A site that mixes greasy side chains with acids, bases and histidines poses a chemical problem: a binder must cover the nonpolar surface without stranding polar groups away from water. Here the target is a Desulfovibrio antibiotic biosynthesis monooxygenase, and the binder is a nanobody. All structures and binding outcomes are predictions from modelled complexes, not measurements.

Target: MTSHVRVTAVLIALPGKSDAVKAAIETVVPHTRKEEGCIQYDPHRCTTDSNKFLFFEEWVSQDHLDAHLHQPHLLAFREKVSGLLAHAPEVLVWKPL

Starting nanobody: QVQLQESGGGLVQPGGSLRLSCAASGSLSSIYAMGWYRQTPGNQRELVATISNRGRTNYADSLKGRFTISRENAENTVYLQMNSLKPEDTAIYYCKYIALRMLSGEGDYWGQGTQVTVSS

This is the structural model for those sequences.
Amino acid sequence: MTSHVRVTAVLIALPGKSDAVKAAIETVVPHTRKEEGCIQYDPHRCTTDSNKFLFFEEWVSQDHLDAHLHQPHLLAFREKVSGLLAHAPEVLVWKPL
Amino acid sequence: QVQLQESGGGLVQPGGSLRLSCAASGSLSSIYAMGWYRQTPGNQRELVATISNRGRTNYADSLKGRFTISRENAENTVYLQMNSLKPEDTAIYYCKYIALRMLSGEGDYWGQGTQVTVSS
Repeated sequence: MTSHVRVTAVLIALPGKSDAVKAAIETVVPHTRKEEGCIQYDPHRCTTDSNKFLFFEEWVSQDHLDAHLHQPHLLAFREKVSGLLAHAPEVLVWKPL
Repeated sequence: QVQLQESGGGLVQPGGSLRLSCAASGSLSSIYAMGWYRQTPGNQRELVATISNRGRTNYADSLKGRFTISRENAENTVYLQMNSLKPEDTAIYYCKYIALRMLSGEGDYWGQGTQVTVSS
């Protein structure tokens, strides 16, 4: 399928909140990886800024990504990280060069 | 800004049905979902169902099969069909607009709620 959707999501935790953000991420990952259309869902922590996290994601289609964005486990994740982030998360959709 | 107009609540006997509707207007995102939460006194709002503007649905596990969410593509209106209603379904039902491009609650809006009462 040449129409796969590739996504990066960047989250920046407030000072002192990065372990709570990491814990929320660890909870949501296994549920997300079970979703229909999830090809890749990999969280990372920045090696030079421990408050910064990155998801590399790949989804079969835009519709699958849209469904992911309102899954109960992701909505719960949004609530859990509320008040823990320095900024609204940066979410970008990419295509290969 | 997004405005939500809810309707369809009311009083119904156990085993009955109701259809809730919620119409969104204003500055709608190109990618969004709408859904329903419900709340009983003393409890947090509980997710019921959501549907994206492209038609993908999600349901709370305990309610799958009795409730159906749907949308009218051209009118930005979602419906919650509630069948086989039980007294435990008595709650205020809130429509929610979810801006899907944001992983936080920025851009999300709540309706004012509509009461559903299932008589003992």

Numbering is sequential along each chain, not an antibody scheme. Substitutions are always in the binder, and each variant is compared with the parent sequence, the best design so far.

Problem: I98R and A99T alter CDR3 of the starting design, which has no reliable pose and so no assignable contacts. Is my colleague right that this variant should bind more poorly?

Solution: Yes, predicted binding weakens, and both are dropped. The pose remains uncertain, leaving the cause unexplained.

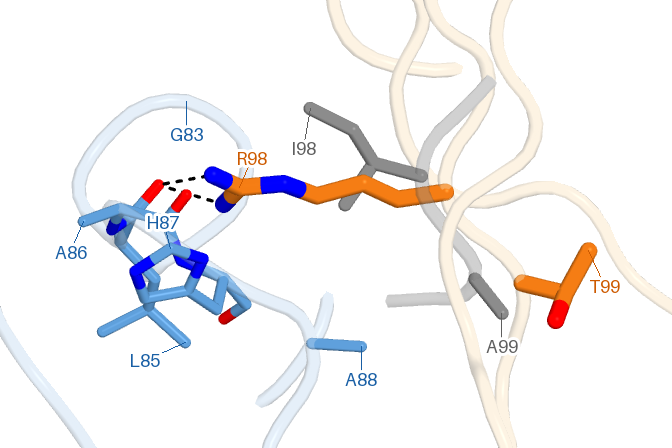
I98R and A99T near target Leu85, Ala86 and His87, with the parent laid onto the variant's pose (old side chains gray, new ones orange, target residues blue). The close-ups each come from a single predicted structure, whose polar contacts are dashed; the discussion ignores those that don't recur across predictions.

Problem: Can you help me understand how A33T, at a CDR1 position with no established contacts, affects recognition?

Solution: Predicted recognition suffers, so Ala33 stays. No dependable pose emerges to show why.

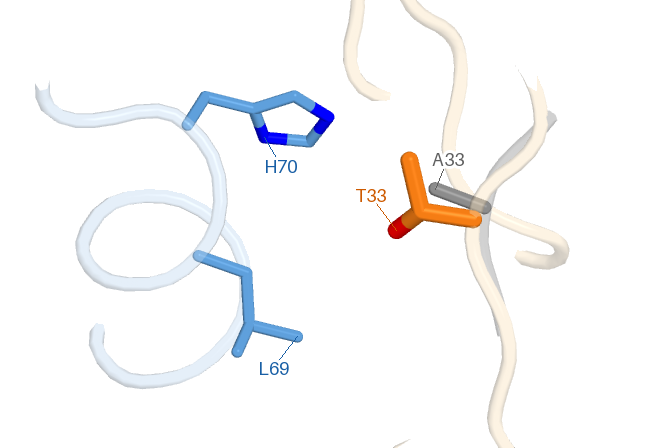
A33T near target Leu69 and His70, with the parent laid onto the variant's pose.

Problem: R54K in CDR2 and M102Y in CDR3 replace residues with no known partners. Classify binding as increased, decreased or unchanged.

Solution: Greatly increased, by prediction, and both enter the parent sequence. In a now credible pose, Lys54 forms a salt bridge with target Asp63. Tyr102 lies against target Ala9, Leu69 and Val91 and hydrogen-bonds to Glu57. A ring with a polar tip plausibly suits this mixed surface, though neither substitution is tested alone.

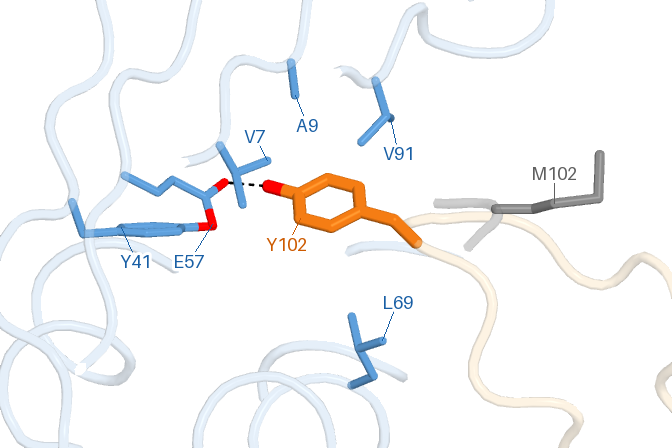
M102Y among target Ala9, Tyr41, Glu57, Leu69 and Val91.

Problem: K96Y replaces a CDR3 lysine close to the likewise positive target Arg78. My colleague expects poorer binding; do you agree?

Solution: Yes, predicted binding is far weaker and the pose becomes unreliable. Relieving repulsion might seem helpful, but the contacts do not explain this result. Lys96 stays.

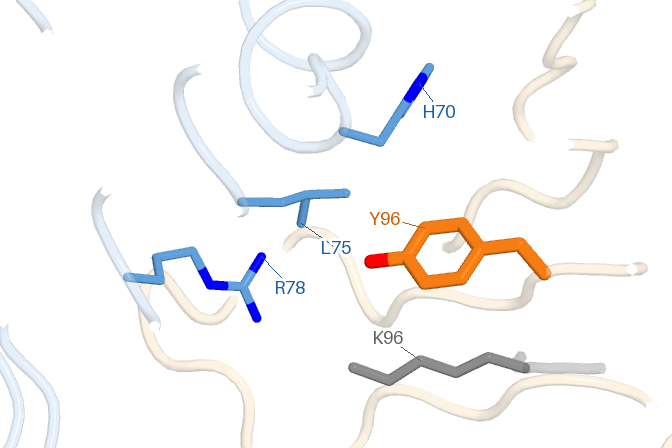
K96Y with target His70, Leu75 and Arg78.

Problem: Asn58 in CDR2 hydrogen-bonds to target His70 and rests on Gln71 and Pro72. Leu103 in CDR3 nestles against target Leu11, Leu74, Phe77, Arg78 and Pro89. How do N58D and L103N together affect recognition?

Solution: Predicted recognition suffers badly, no trustworthy pose remains, and both are discarded. Polar asparagine probably suits the greasy patch poorly, but Asp58 may share the blame.

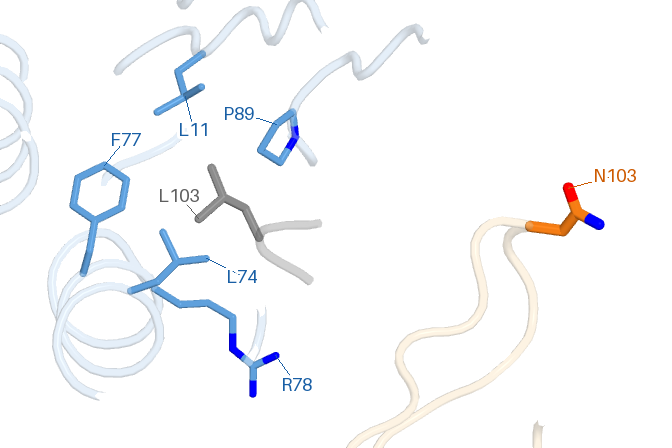
L103N near target Leu11, Leu74, Phe77, Arg78 and Pro89, with the variant laid onto the parent's pose.

Problem: Gly105 in CDR3 only grazes target Arg78. Classify the effect of G105A on binding.

Solution: Essentially unchanged in the prediction. Alanine makes the same faint contact, so its methyl apparently adds little. Gly105 stays.

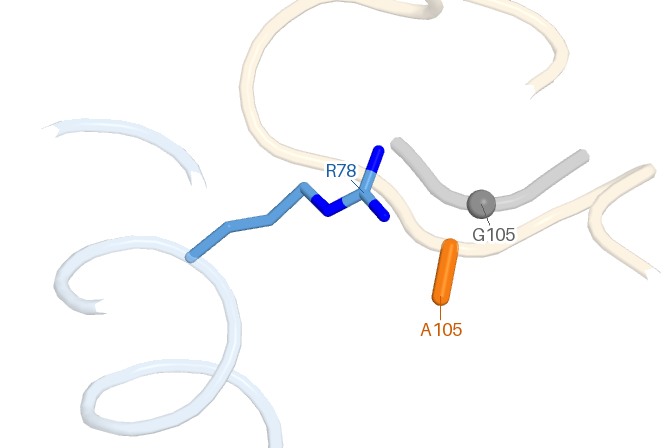
G105A beside target Arg78.

Problem: Ala33 now sits against target His70. Does A33L weaken binding, as my colleague thinks?

Solution: Yes, predicted binding falls sharply and the pose is no longer dependable. Leucine probably crowds a spot sized for a methyl, consistent with the earlier threonine result. Ala33 stays.

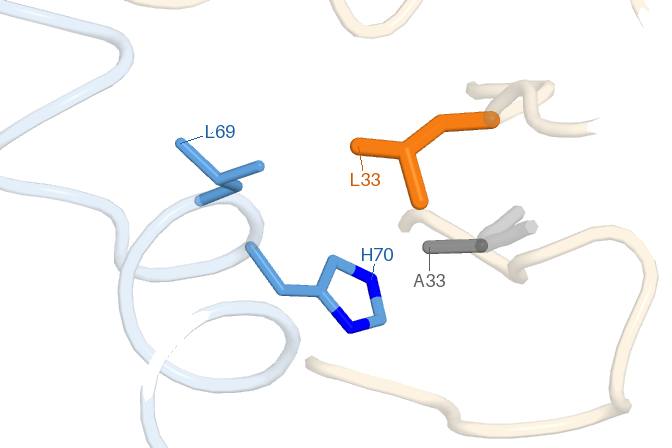
A33L beside target Leu69 and His70.

Problem: Ser52 in CDR2 also leans on target His70. What does S52G do to recognition?

Solution: Predicted recognition improves, and Gly52 joins the parent sequence. It scarcely reaches His70, so added contact is not the explanation; extra room or backbone freedom may be.

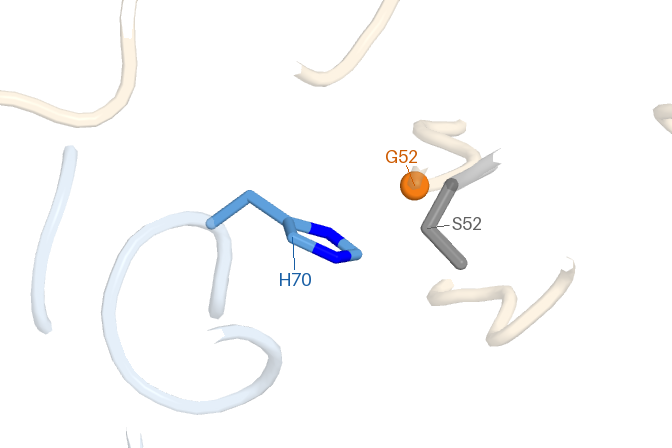
S52G beside target His70.

Problem: Gly52 and Gly105 brush target His70 and Arg78, respectively. Classify the combined effect of G52S and G105V.

Solution: Predicted binding is greatly decreased, and both glycines stay. Val105 meets target Arg78, Glu79 and Ser82, and Ser52 hardly reaches His70. Binder Thr50 loses its hold on His70, suggesting a shifted fit. Undoing S52G probably contributes, and valine's share is unknown.

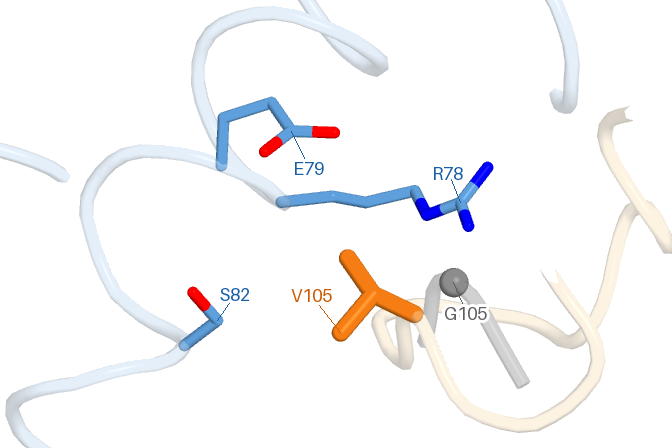
G105V with target Arg78, Glu79 and Ser82.

Problem: Arg56 in CDR2 forms salt bridges with target Glu36 and Asp63 and touches Ala67, while Gly105 skims Arg78. Is my colleague right that R56T with G105L binds more poorly?

Solution: Yes, predicted binding weakens, and neither is kept. Thr56 touches target Ala67 and His70, and Leu105 reaches Arg78, Glu79 and Ser82. The lost salt bridges are a plausible cost, but the two effects cannot be separated.

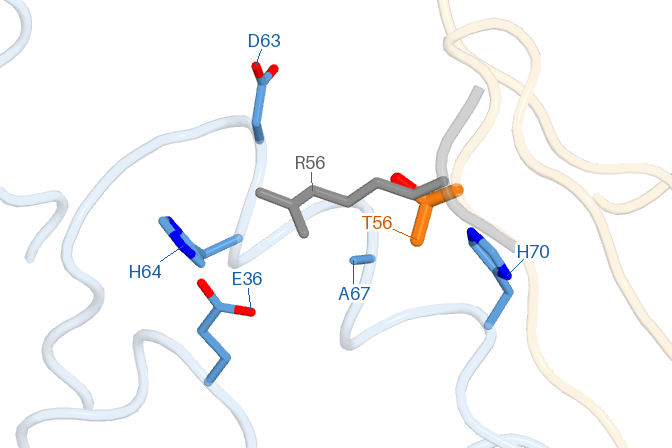
R56T with target Glu36, Asp63, His64, Ala67 and His70.

Problem: Leu103 occupies the target patch around Leu11, Leu74 and Phe77. Could you explain how L103D affects recognition?

Solution: Predicted recognition suffers severely, so Leu103 stays. Aspartate finds no stable partner, probably because burying its charge against nonpolar groups is costly. This agrees with the variant containing L103N.

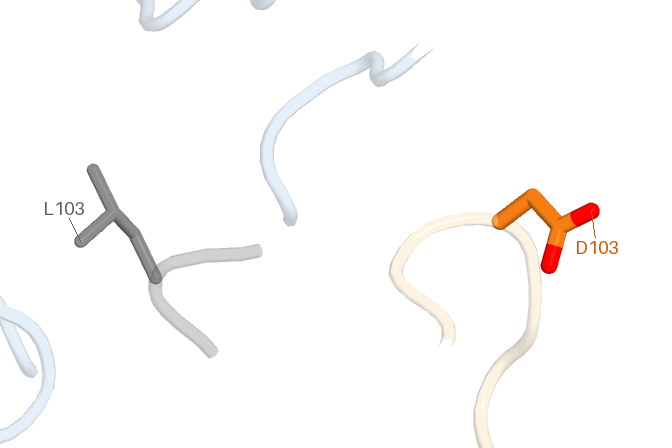
L103D, with the parent laid onto the variant's pose and no target residues drawn.

Problem: Ser104 in CDR3 hydrogen-bonds through its backbone to target Arg78. Classify the effect of S104A.

Solution: Greatly decreased, by prediction, so Ser104 stays. Ala104 merely grazes target Arg78 and Pro89, binder Leu103 takes over the backbone bond, and Tyr102 loses its bond to target Glu57. Serine may therefore help set the loop's shape.

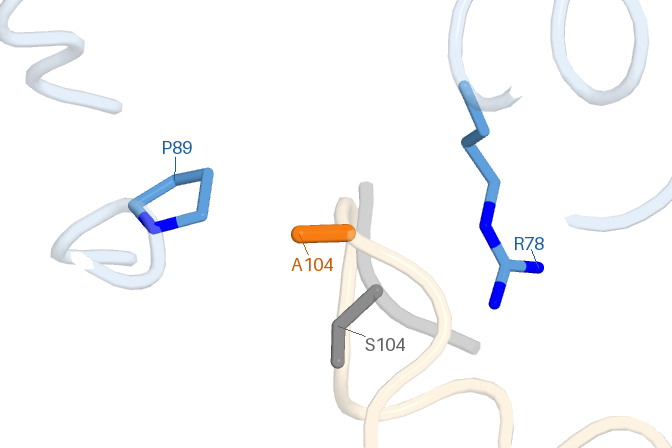
S104A with target Arg78 and Pro89.

Problem: S104P replaces the same serine, with its backbone bond to target Arg78. My colleague expects weaker binding; what is your opinion?

Solution: Your colleague matches the prediction, and Ser104 stays. Proline makes no lasting contact, and binder Tyr102 again loses target Glu57 and Ala9, supporting the idea that serine positions the loop.

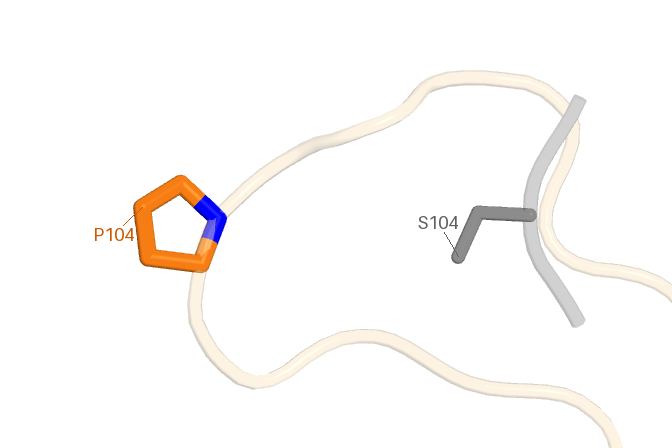
S104P, with the parent laid onto the variant's pose and no target residues drawn.

Problem: Asn58 hydrogen-bonds to target His70 and Gln71 and touches Pro72. I wonder how N58F affects recognition.

Solution: Predicted recognition improves greatly, and Phe58 enters the parent sequence. Its ring spreads over target Ala67, His70, Gln71 and Pro72. Broader packing probably outweighs the lost hydrogen bonds, which water can replace.

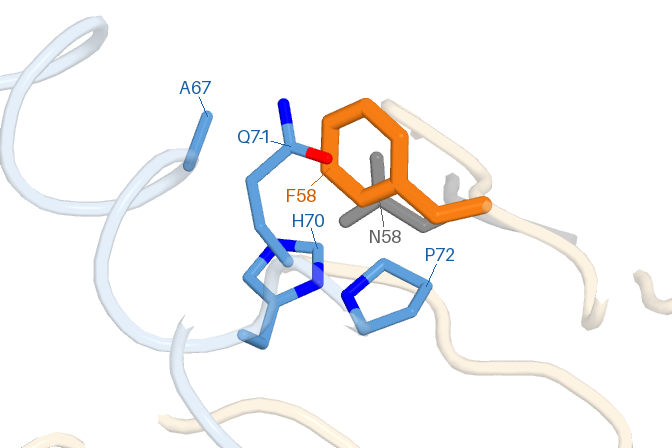
N58F with target Ala67, His70, Gln71 and Pro72.

Problem: Gly105 still only brushes target Arg78. Classify the effect of G105S.

Solution: Predicted binding is about unchanged, so Gly105 stays. Serine is equally peripheral, although binder Leu103 slips off target Leu74. Small residues seem interchangeable here.

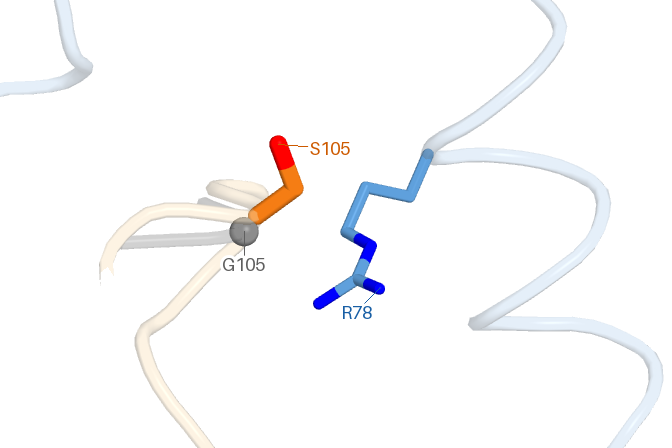
G105S beside target Arg78.

Problem: Ile98 in CDR3 lightly touches target Leu75. Does I98V bind more poorly, as my colleague suspects?

Solution: Yes, predicted binding weakens, and Ile98 stays. Valine grazes target Arg78 instead, but such slight contacts hardly explain the loss.

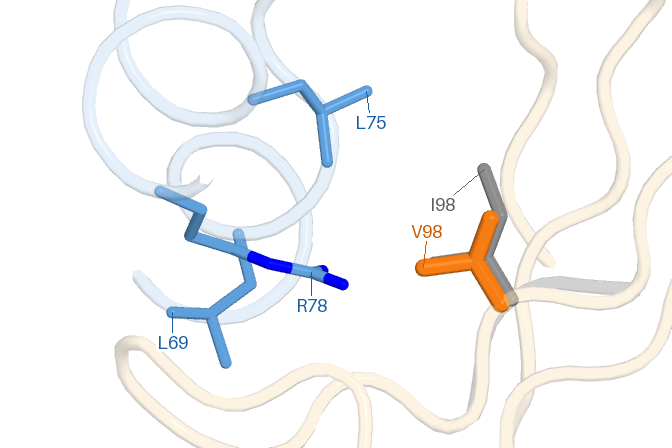
I98V with target Leu69, Leu75 and Arg78.

The best design carries S52G, R54K, N58F and M102Y. It has a confidently modelled interface and is predicted to bind far better than the start.

Final nanobody: QVQLQESGGGLVQPGGSLRLSCAASGSLSSIYAMGWYRQTPGNQRELVATIGNKGRTFYADSLKGRFTISRENAENTVYLQMNSLKPEDTAIYYCKYIALRYLSGEGDYWGQGTQVTVSS

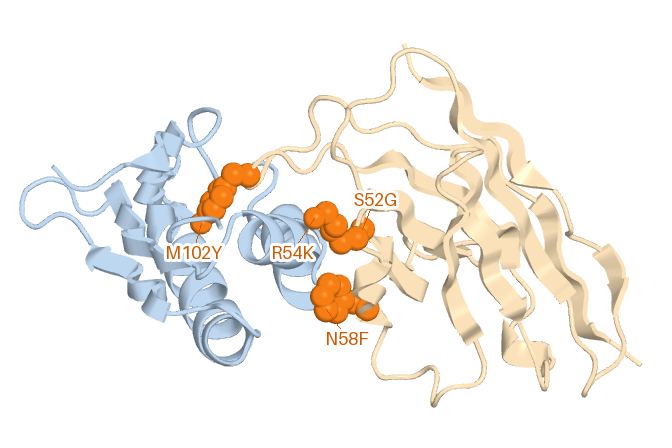
The whole final complex, target pale blue and binder pale orange, with side chains that differ from the start as orange spheres.

For this target, the predictions favor two CDR3 anchors: tyrosine at 102, combining nonpolar packing with a hydrogen bond to target Glu57, and leucine at 103 against target Leu11, Leu74 and Phe77. Around target His70, they favor small residues at binder positions 33 and 52 and an aromatic ring at 58, with Thr50 supplying hydrogen bonds. Binder Lys54, Arg56 and Asp108 meet opposite charges on target Asp63, Glu36 and Arg78, respectively, though none is tested alone.

The predictions also favor keeping binder Lys96, Ile98 and Ser104. They argue against bulk at 33, polar or charged residues at 103, and alanine or proline at 104. Position 105 tolerates small residues, while larger ones appear only in paired substitutions that fare worse, despite their added contacts.